Interviewer: What is the target?

Designer: It is the ribosomal silencing factor RsfS from Chloroflexota. The site spans helices, strands and loops, and the binder is a nanobody. All structures and outcomes here are computed predictions, with no experiment behind them.

Interviewer: The target sequence is: MSKEVNQTELKDRDLEELARFAAEIVSDSFASDILLLNISNKSAFTDFMIILTVDSSRQMSAVAEDLEIEMKSKGINKFRKEGAANSGWVVVDFGDIVVHLFGKDEREYYALDDIWSGAQQLLRIQ

The starting nanobody is: QVQLVESGGGLVQVGGSLRLSCVVSGSISDLYVIGWYRQAPGKRREMVADITSRGKTRYAGSVKGRFTISRDNAKKTSYLQMNNVKPEDTGVYYCRLVIFTVYWGQGTQVTVSS

Modelled complex:
Amino acid sequence: MSKEVNQTELKDRDLEELARFAAEIVSDSFASDILLLNISNKSAFTDFMIILTVDSSRQMSAVAEDLEIEMKSKGINKFRKEGAANSGWVVVDFGDIVVHLFGKDEREYYALDDIWSGAQQLLRIQ
Amino acid sequence: QVQLVESGGGLVQVGGSLRLSCVVSGSISDLYVIGWYRQAPGKRREMVADITSRGKTRYAGSVKGRFTISRDNAKKTSYLQMNNVKPEDTGVYYCRLVIFTVYWGQGTQVTVSS
């Protein structure tokens, strides 16, 4: 009972720190308009979402690759990537953390920022 | 768990019409993006149309003016109305939903015959 509660609290803190690390990775890779959301009370499957903007399909591919490499260094080896860089929307799904990479026009069109506007905003990097 | 079930595929004559349906189950809200993709033999899966949670729509150039995407949130269903079909519309049609991550349906075959 207490061990299970303690591990749950440690897991939640570790996941938030990992999500903040992922946001730092994409920031260091020159993505813009980075938004980190805690969606754990609005989703049964994913705790954190990152939404970001890139300027080109080349940058989209580079940011996604940097994210994959650096998350692997933290022991996160399993992920699913959806979408082509030239479509302007790529999703990198690490399970508990999901990262949405958008071109500027696509971010405005799909408006995930608005869909998740009620979620707790943990970090915003312009 | 979110599940997507497509239906309405089949054989259709050139110039004819079909209506595909995608039923969404397991979603806790209607705030998602849903779309239709297709894959012809030997080709990559390509976007056909999508519709945002606010009802904005987007179409591939090859289907614009012939296909119409819609959604009925009360029935948790997306529709793809395919009119004036052409042989190049032949393929497996997949429903795609994005809420926090991407979900795909199993696909439904559309075959356009002359």

How do they meet?

Designer: Numbering sequentially along each chain, the binder's CDR2 lies against the target's helical residues Y109, Y110, D114 and I115. CDR3 reaches across the strands bearing target W89, V91 and D93, toward loop residues F45 and T46.

Interviewer: The first trial is V33I, in CDR1. Is the prediction a gain, a loss or no change?

Designer: A gain. Valine rests against target W89 and Y110, and isoleucine keeps both while also reaching I115. The extra carbon probably fills out this hydrophobic patch. V33I is carried forward.

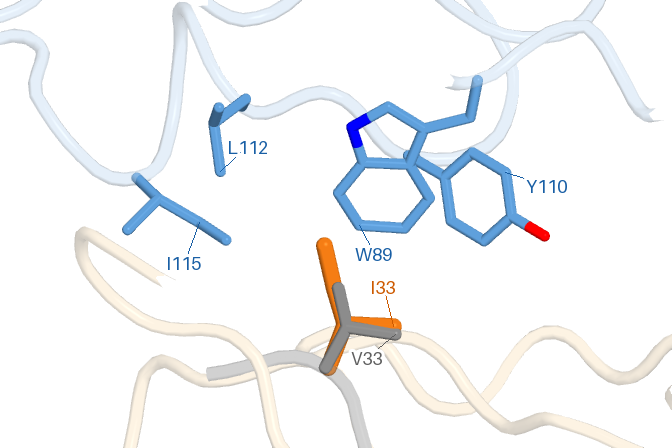
V33I, with the old side chain in gray, the new one in orange, and target W89, Y110, L112 and I115 in blue. Dashes in these pictures mark polar contacts in a single prediction; a bond that most other predictions lack is treated as absent in the text.

Interviewer: What affinity change is expected from V98T in the binder's CDR3?

Designer: None to speak of. Threonine has nearly valine's branched shape and sits against target W89 too, which may explain why its hydroxyl is tolerated. The best design so far keeps valine.

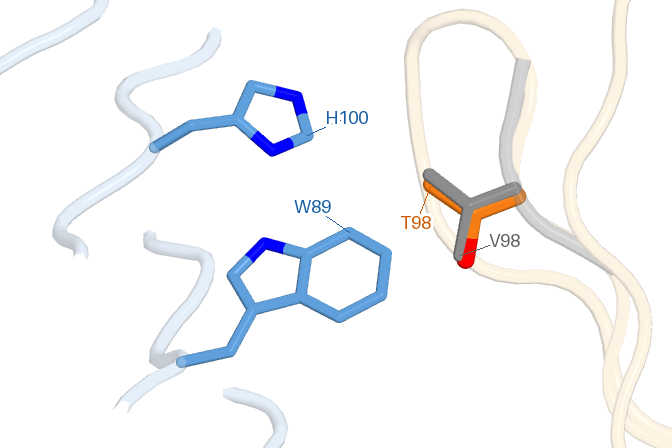
Binder V98T beside target W89 and H100.

Interviewer: Is predicted binding worse or better with D50Y, in CDR2?

Designer: Far worse. Aspartate hydrogen-bonds to both target Y109 and Y110. The tyrosine variant cannot be placed reliably, so its contacts are unknown, but a bulky ring seems a poor substitute for a small carboxylate serving two partners.

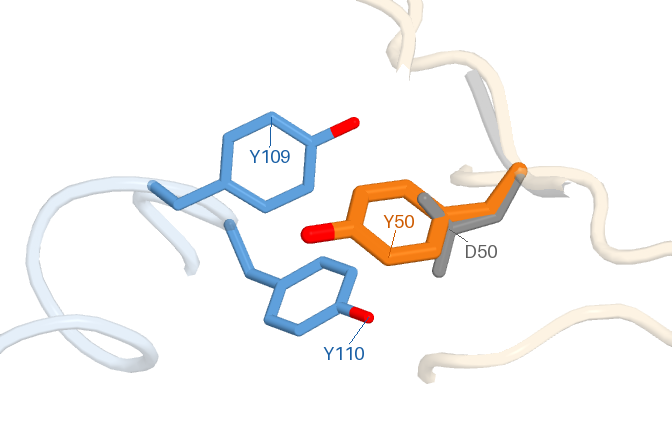
D50Y laid onto the earlier design's pose, with target Y109 and Y110.

Interviewer: Is I51K, next door, worth pursuing?

Designer: Not for binding, which is predicted to stay about the same. Neither side chain makes a lasting contact with the target. Elsewhere, binder Y32, R54 and F100 pick up target I115, A111 and S43 respectively, without evident benefit. Isoleucine stays.

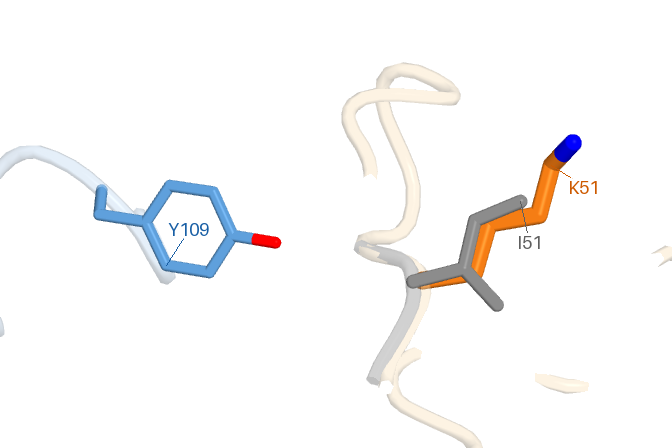
I51K, shown with target Y109.

Interviewer: Explain what D50E does to modelled binding.

Designer: It impairs it severely. Glutamate keeps the charge and the hydrogen bond to target Y110, but loses the one to Y109. Binder T52 also leaves Y110, and binder K56 loses its backbone hydrogen bond with Y109. One extra methylene apparently disturbs the fit of the surrounding loop.

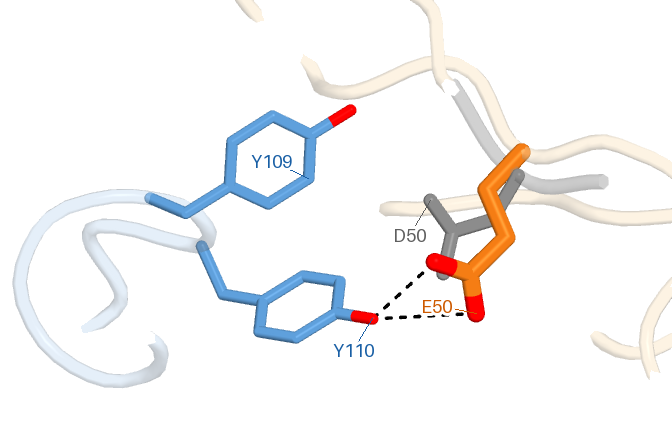
D50E beside target Y109 and Y110.

Interviewer: Gain, loss or no change from R58Y+V102T?

Designer: A large predicted loss. In CDR2, R58 lies against target Y109 and shares a backbone hydrogen bond with it. In CDR3, V102 has a backbone bond with target R80 and touches E82 and V91. The variant has no dependable placement, and I cannot say which replacement is responsible.

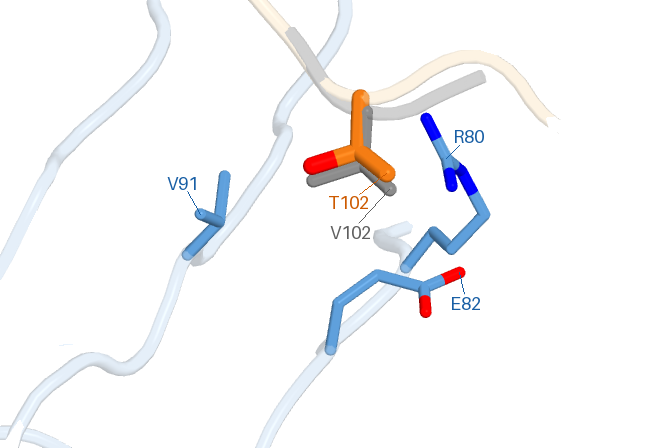
V102T with target R80, E82 and V91.

Interviewer: What is the expected affinity change for F100D, in CDR3?

Designer: An increase. Phenylalanine leans on target F45, T46 and W116. Aspartate gives up the aromatic partners, keeps T46 and the backbone bond with target H100, and adds a hydrogen bond to target S43. A small polar group may suit this loop edge better than a ring. F100D joins V33I in the best design so far.

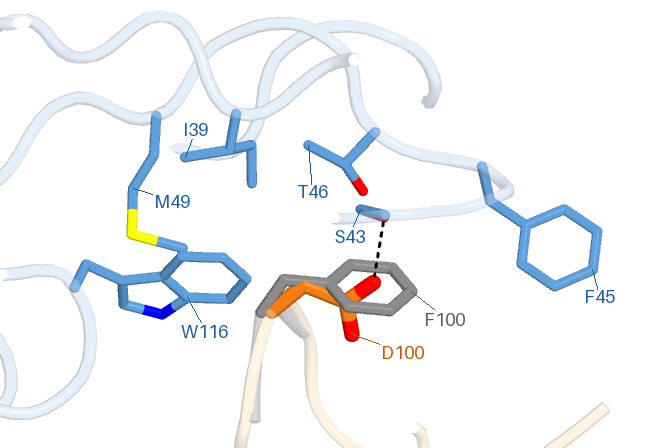
F100D among target I39, S43, F45, T46, M49 and W116.

Interviewer: Is binding predicted to be worse or better with R54K+V98T?

Designer: Better, though the contacts do not show why. In CDR2, lysine preserves arginine's salt bridge with target D114, while binder T98 still meets target W89. V98T alone was neutral in an earlier design, which hints at the lysine without isolating it. Both replacements are carried forward.

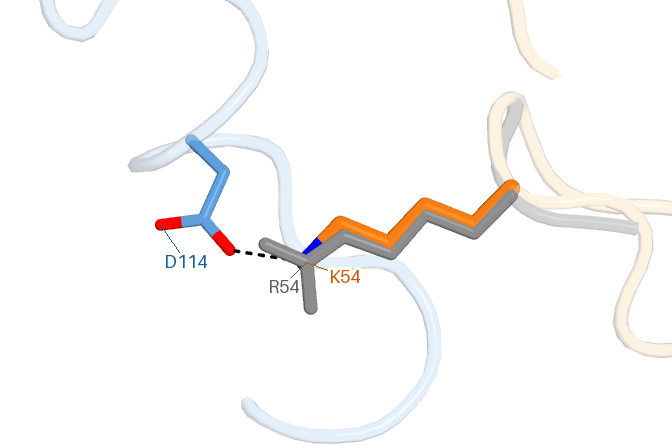
R54K beside target D114.

Interviewer: Is R96H, at the base of CDR3, worth pursuing?

Designer: No, it is predicted to bind worse. Arginine only grazes target W89 and V91, and histidine has no consistent contact. Such marginal contacts hardly explain the loss, so arginine's charge or its support of the loop may matter.

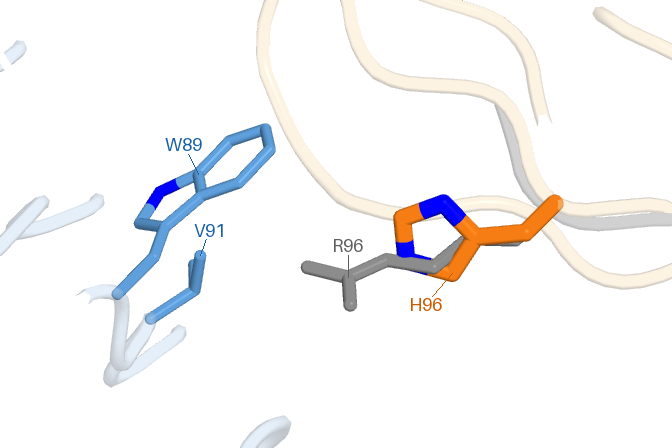
R96H with target W89 and V91.

Interviewer: Explain what D50Y+T52A does in CDR2.

Designer: It greatly impairs predicted binding. Tyrosine touches target Y110 but makes neither of aspartate's hydrogen bonds. Alanine scarcely reaches target Y109 and Y110, where threonine sat against both. D50Y was already very damaging alone, so the share due to T52A is unclear.

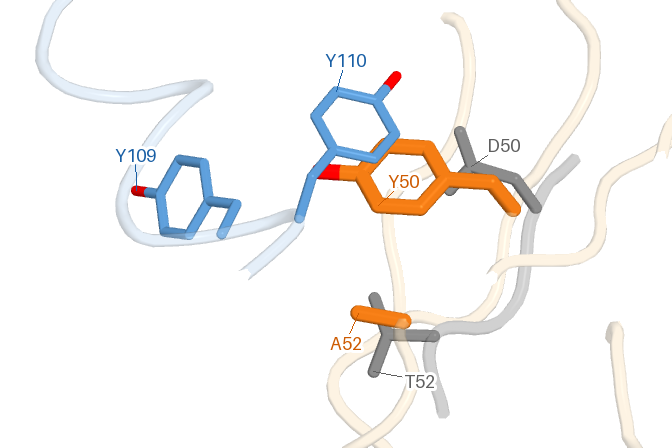
D50Y+T52A beside target Y109 and Y110.

Interviewer: Does K56V, also in CDR2, bring a gain, a loss or no change?

Designer: A loss in computed affinity. Valine retains lysine's backbone hydrogen bond and packing with target Y109, so the contacts offer no explanation. A branched, nonpolar side chain may suit this stretch of loop less well.

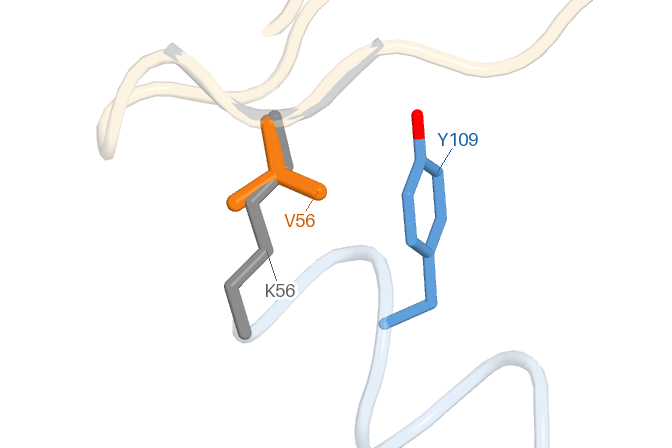
K56V beside target Y109.

Interviewer: What affinity change is expected for T52R?

Designer: A large decrease. Arginine still lies against target Y109 and Y110 and adds a hydrogen bond to the Y109 backbone, but the nanobody shifts. Binder S53 leaves target I115, and binder K54 loses its salt bridge with target D114. The long side chain seems to fit only at its neighbours' expense.

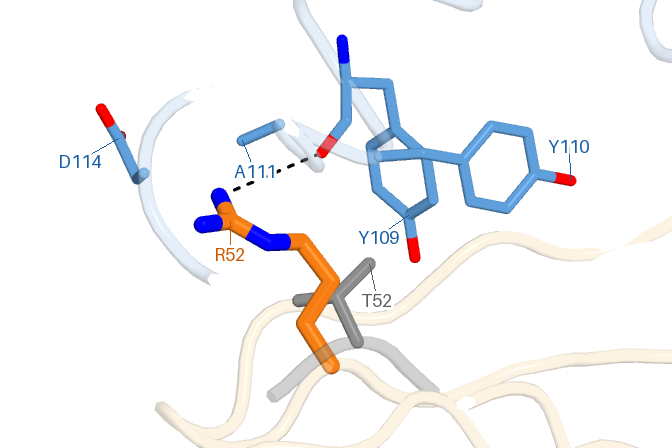
T52R with target Y109, Y110, A111 and D114.

Interviewer: Is modelled binding worse or better with D50V?

Designer: Far worse. Valine touches target Y110, but its side chain cannot hydrogen-bond to either tyrosine. Binder T57 gains a backbone bond with target Y109, and binder R58 a salt bridge with target E106, without making up the difference. Position 50 appears to need both aspartate's carboxylate and its short reach.

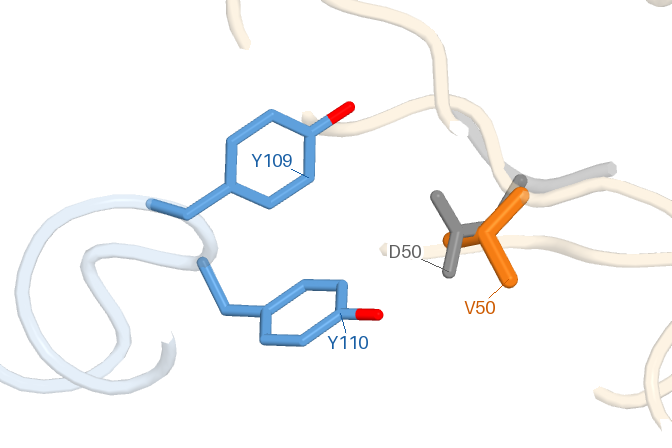
D50V beside target Y109 and Y110.

Interviewer: Is I33N+T101I worth pursuing?

Designer: No, it is expected to bind far worse. Asparagine bonds to the target's Y110 backbone but gives up W89 and I115. In CDR3, isoleucine trades threonine's hydrogen bond to target D93 for contact with F45 and T46. Among other rearrangements, binder S53 also leaves target I115. Either the lost hydrophobic packing or the lost polar pairing could be responsible.

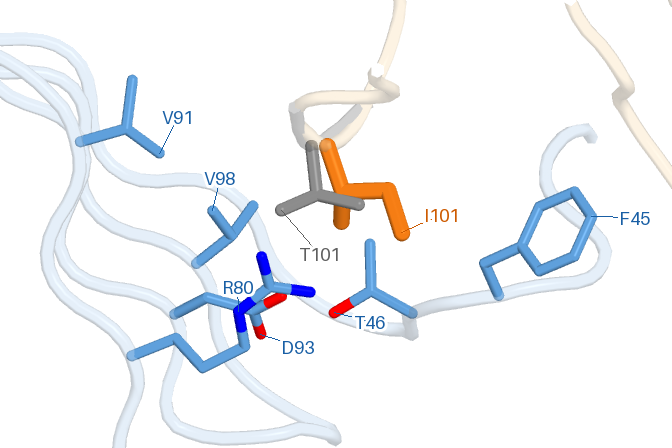
T101I among target F45, T46, R80, V91, D93 and V98.

Interviewer: Explain what R96Y does to predicted binding.

Designer: It impairs it heavily. Tyrosine settles against target W89, as does binder V102, and binder R58 pairs with target E106. However, binder I33 loses target W89 and I115, and binder T52 loses target Y110. The ring plausibly gains its contact by disrupting more useful packing.

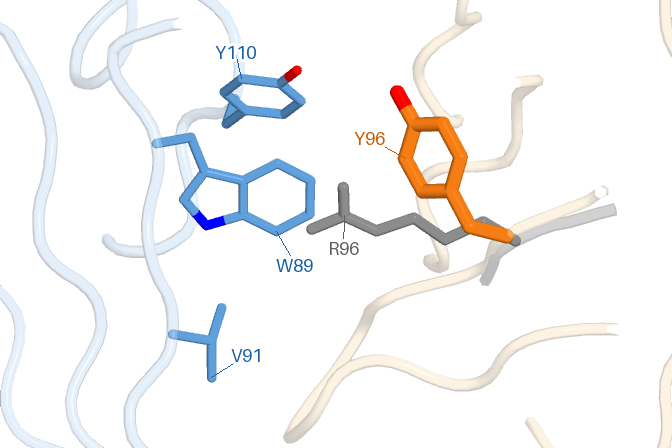
R96Y with target W89, V91 and Y110.

Interviewer: Gain, loss or no change from S53A+K56D, in CDR2?

Designer: Essentially no predicted change. Alanine touches target I115 as serine does. Aspartate stops packing against target Y109 but keeps the backbone bond. Unless the replacements offset each other, position 56 does not need a positive charge. Neither is kept.

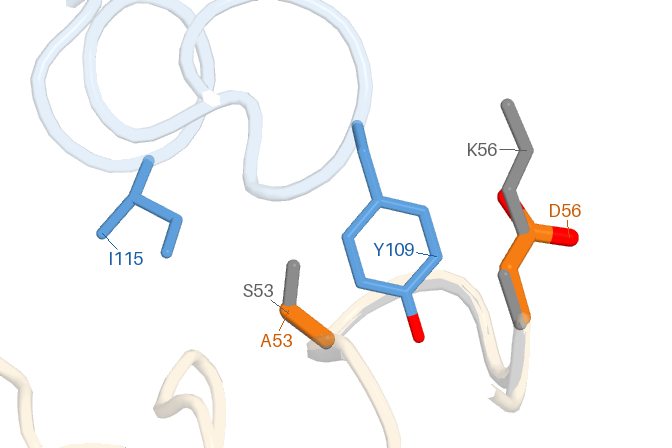
S53A+K56D with target Y109 and I115.

Interviewer: What is the expected affinity change for S53K+D100I?

Designer: A decrease. Lysine maintains the contact with target I115, which binder Y32 now also reaches. Isoleucine nestles among target I39, S43, T46, M49, V98 and W116, but sacrifices the hydrogen bond to S43. That bond may be worth more than the added packing, although the lysine could also be the cause.

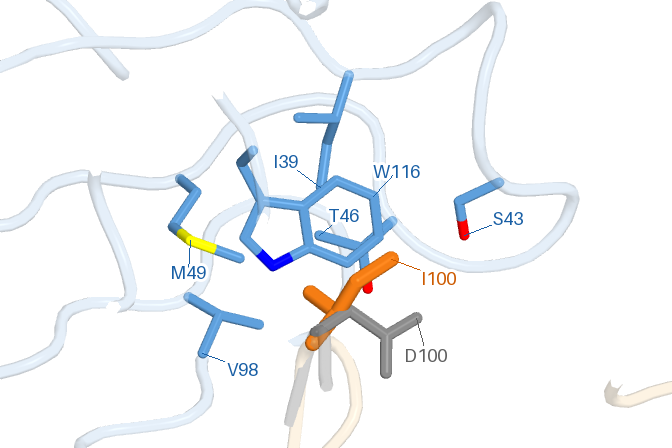
D100I among target I39, S43, T46, M49, V98 and W116.

Interviewer: Which design comes out best overall?

Designer: The one carrying V33I+R54K+V98T+F100D. It is predicted to bind far better than the starting nanobody, with a confidently modelled interface.

Its sequence is: QVQLVESGGGLVQVGGSLRLSCVVSGSISDLYIIGWYRQAPGKRREMVADITSKGKTRYAGSVKGRFTISRDNAKKTSYLQMNNVKPEDTGVYYCRLTIDTVYWGQGTQVTVSS

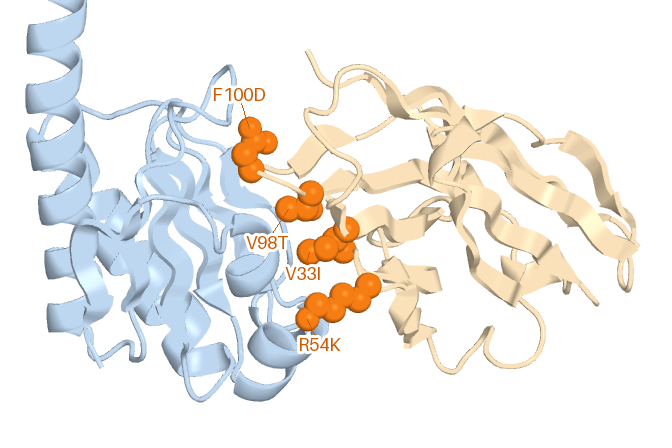
The whole final complex, with the target in pale blue, the binder in pale orange and the side chains that differ from the start as orange spheres.

Interviewer: What does this target want from a binder?

Designer: The predictions favor a close fit around target Y109 and Y110. That means a short carboxylate at binder position 50 bonding to both, a compact threonine at 52, and backbone hydrogen bonds involving 56 and 58. Nearby, they favor hydrophobic isoleucine at 33, spanning target W89, Y110 and I115, and the best design has a positive lysine at 54 facing target D114.

In CDR3, they favor small polar residues with specific partners: binder D100 with target S43 and, less certainly, binder T101 with target D93. Binder position 98 accepts valine or threonine, while 96 does best as arginine despite its faint contacts.

They argue against lengthening or neutralizing binder D50, a long side chain at 52, valine at 56 and rings at 96. Added contacts are a poor guide here when they cost existing hydrogen bonds or disturb the packing around the target's two tyrosines.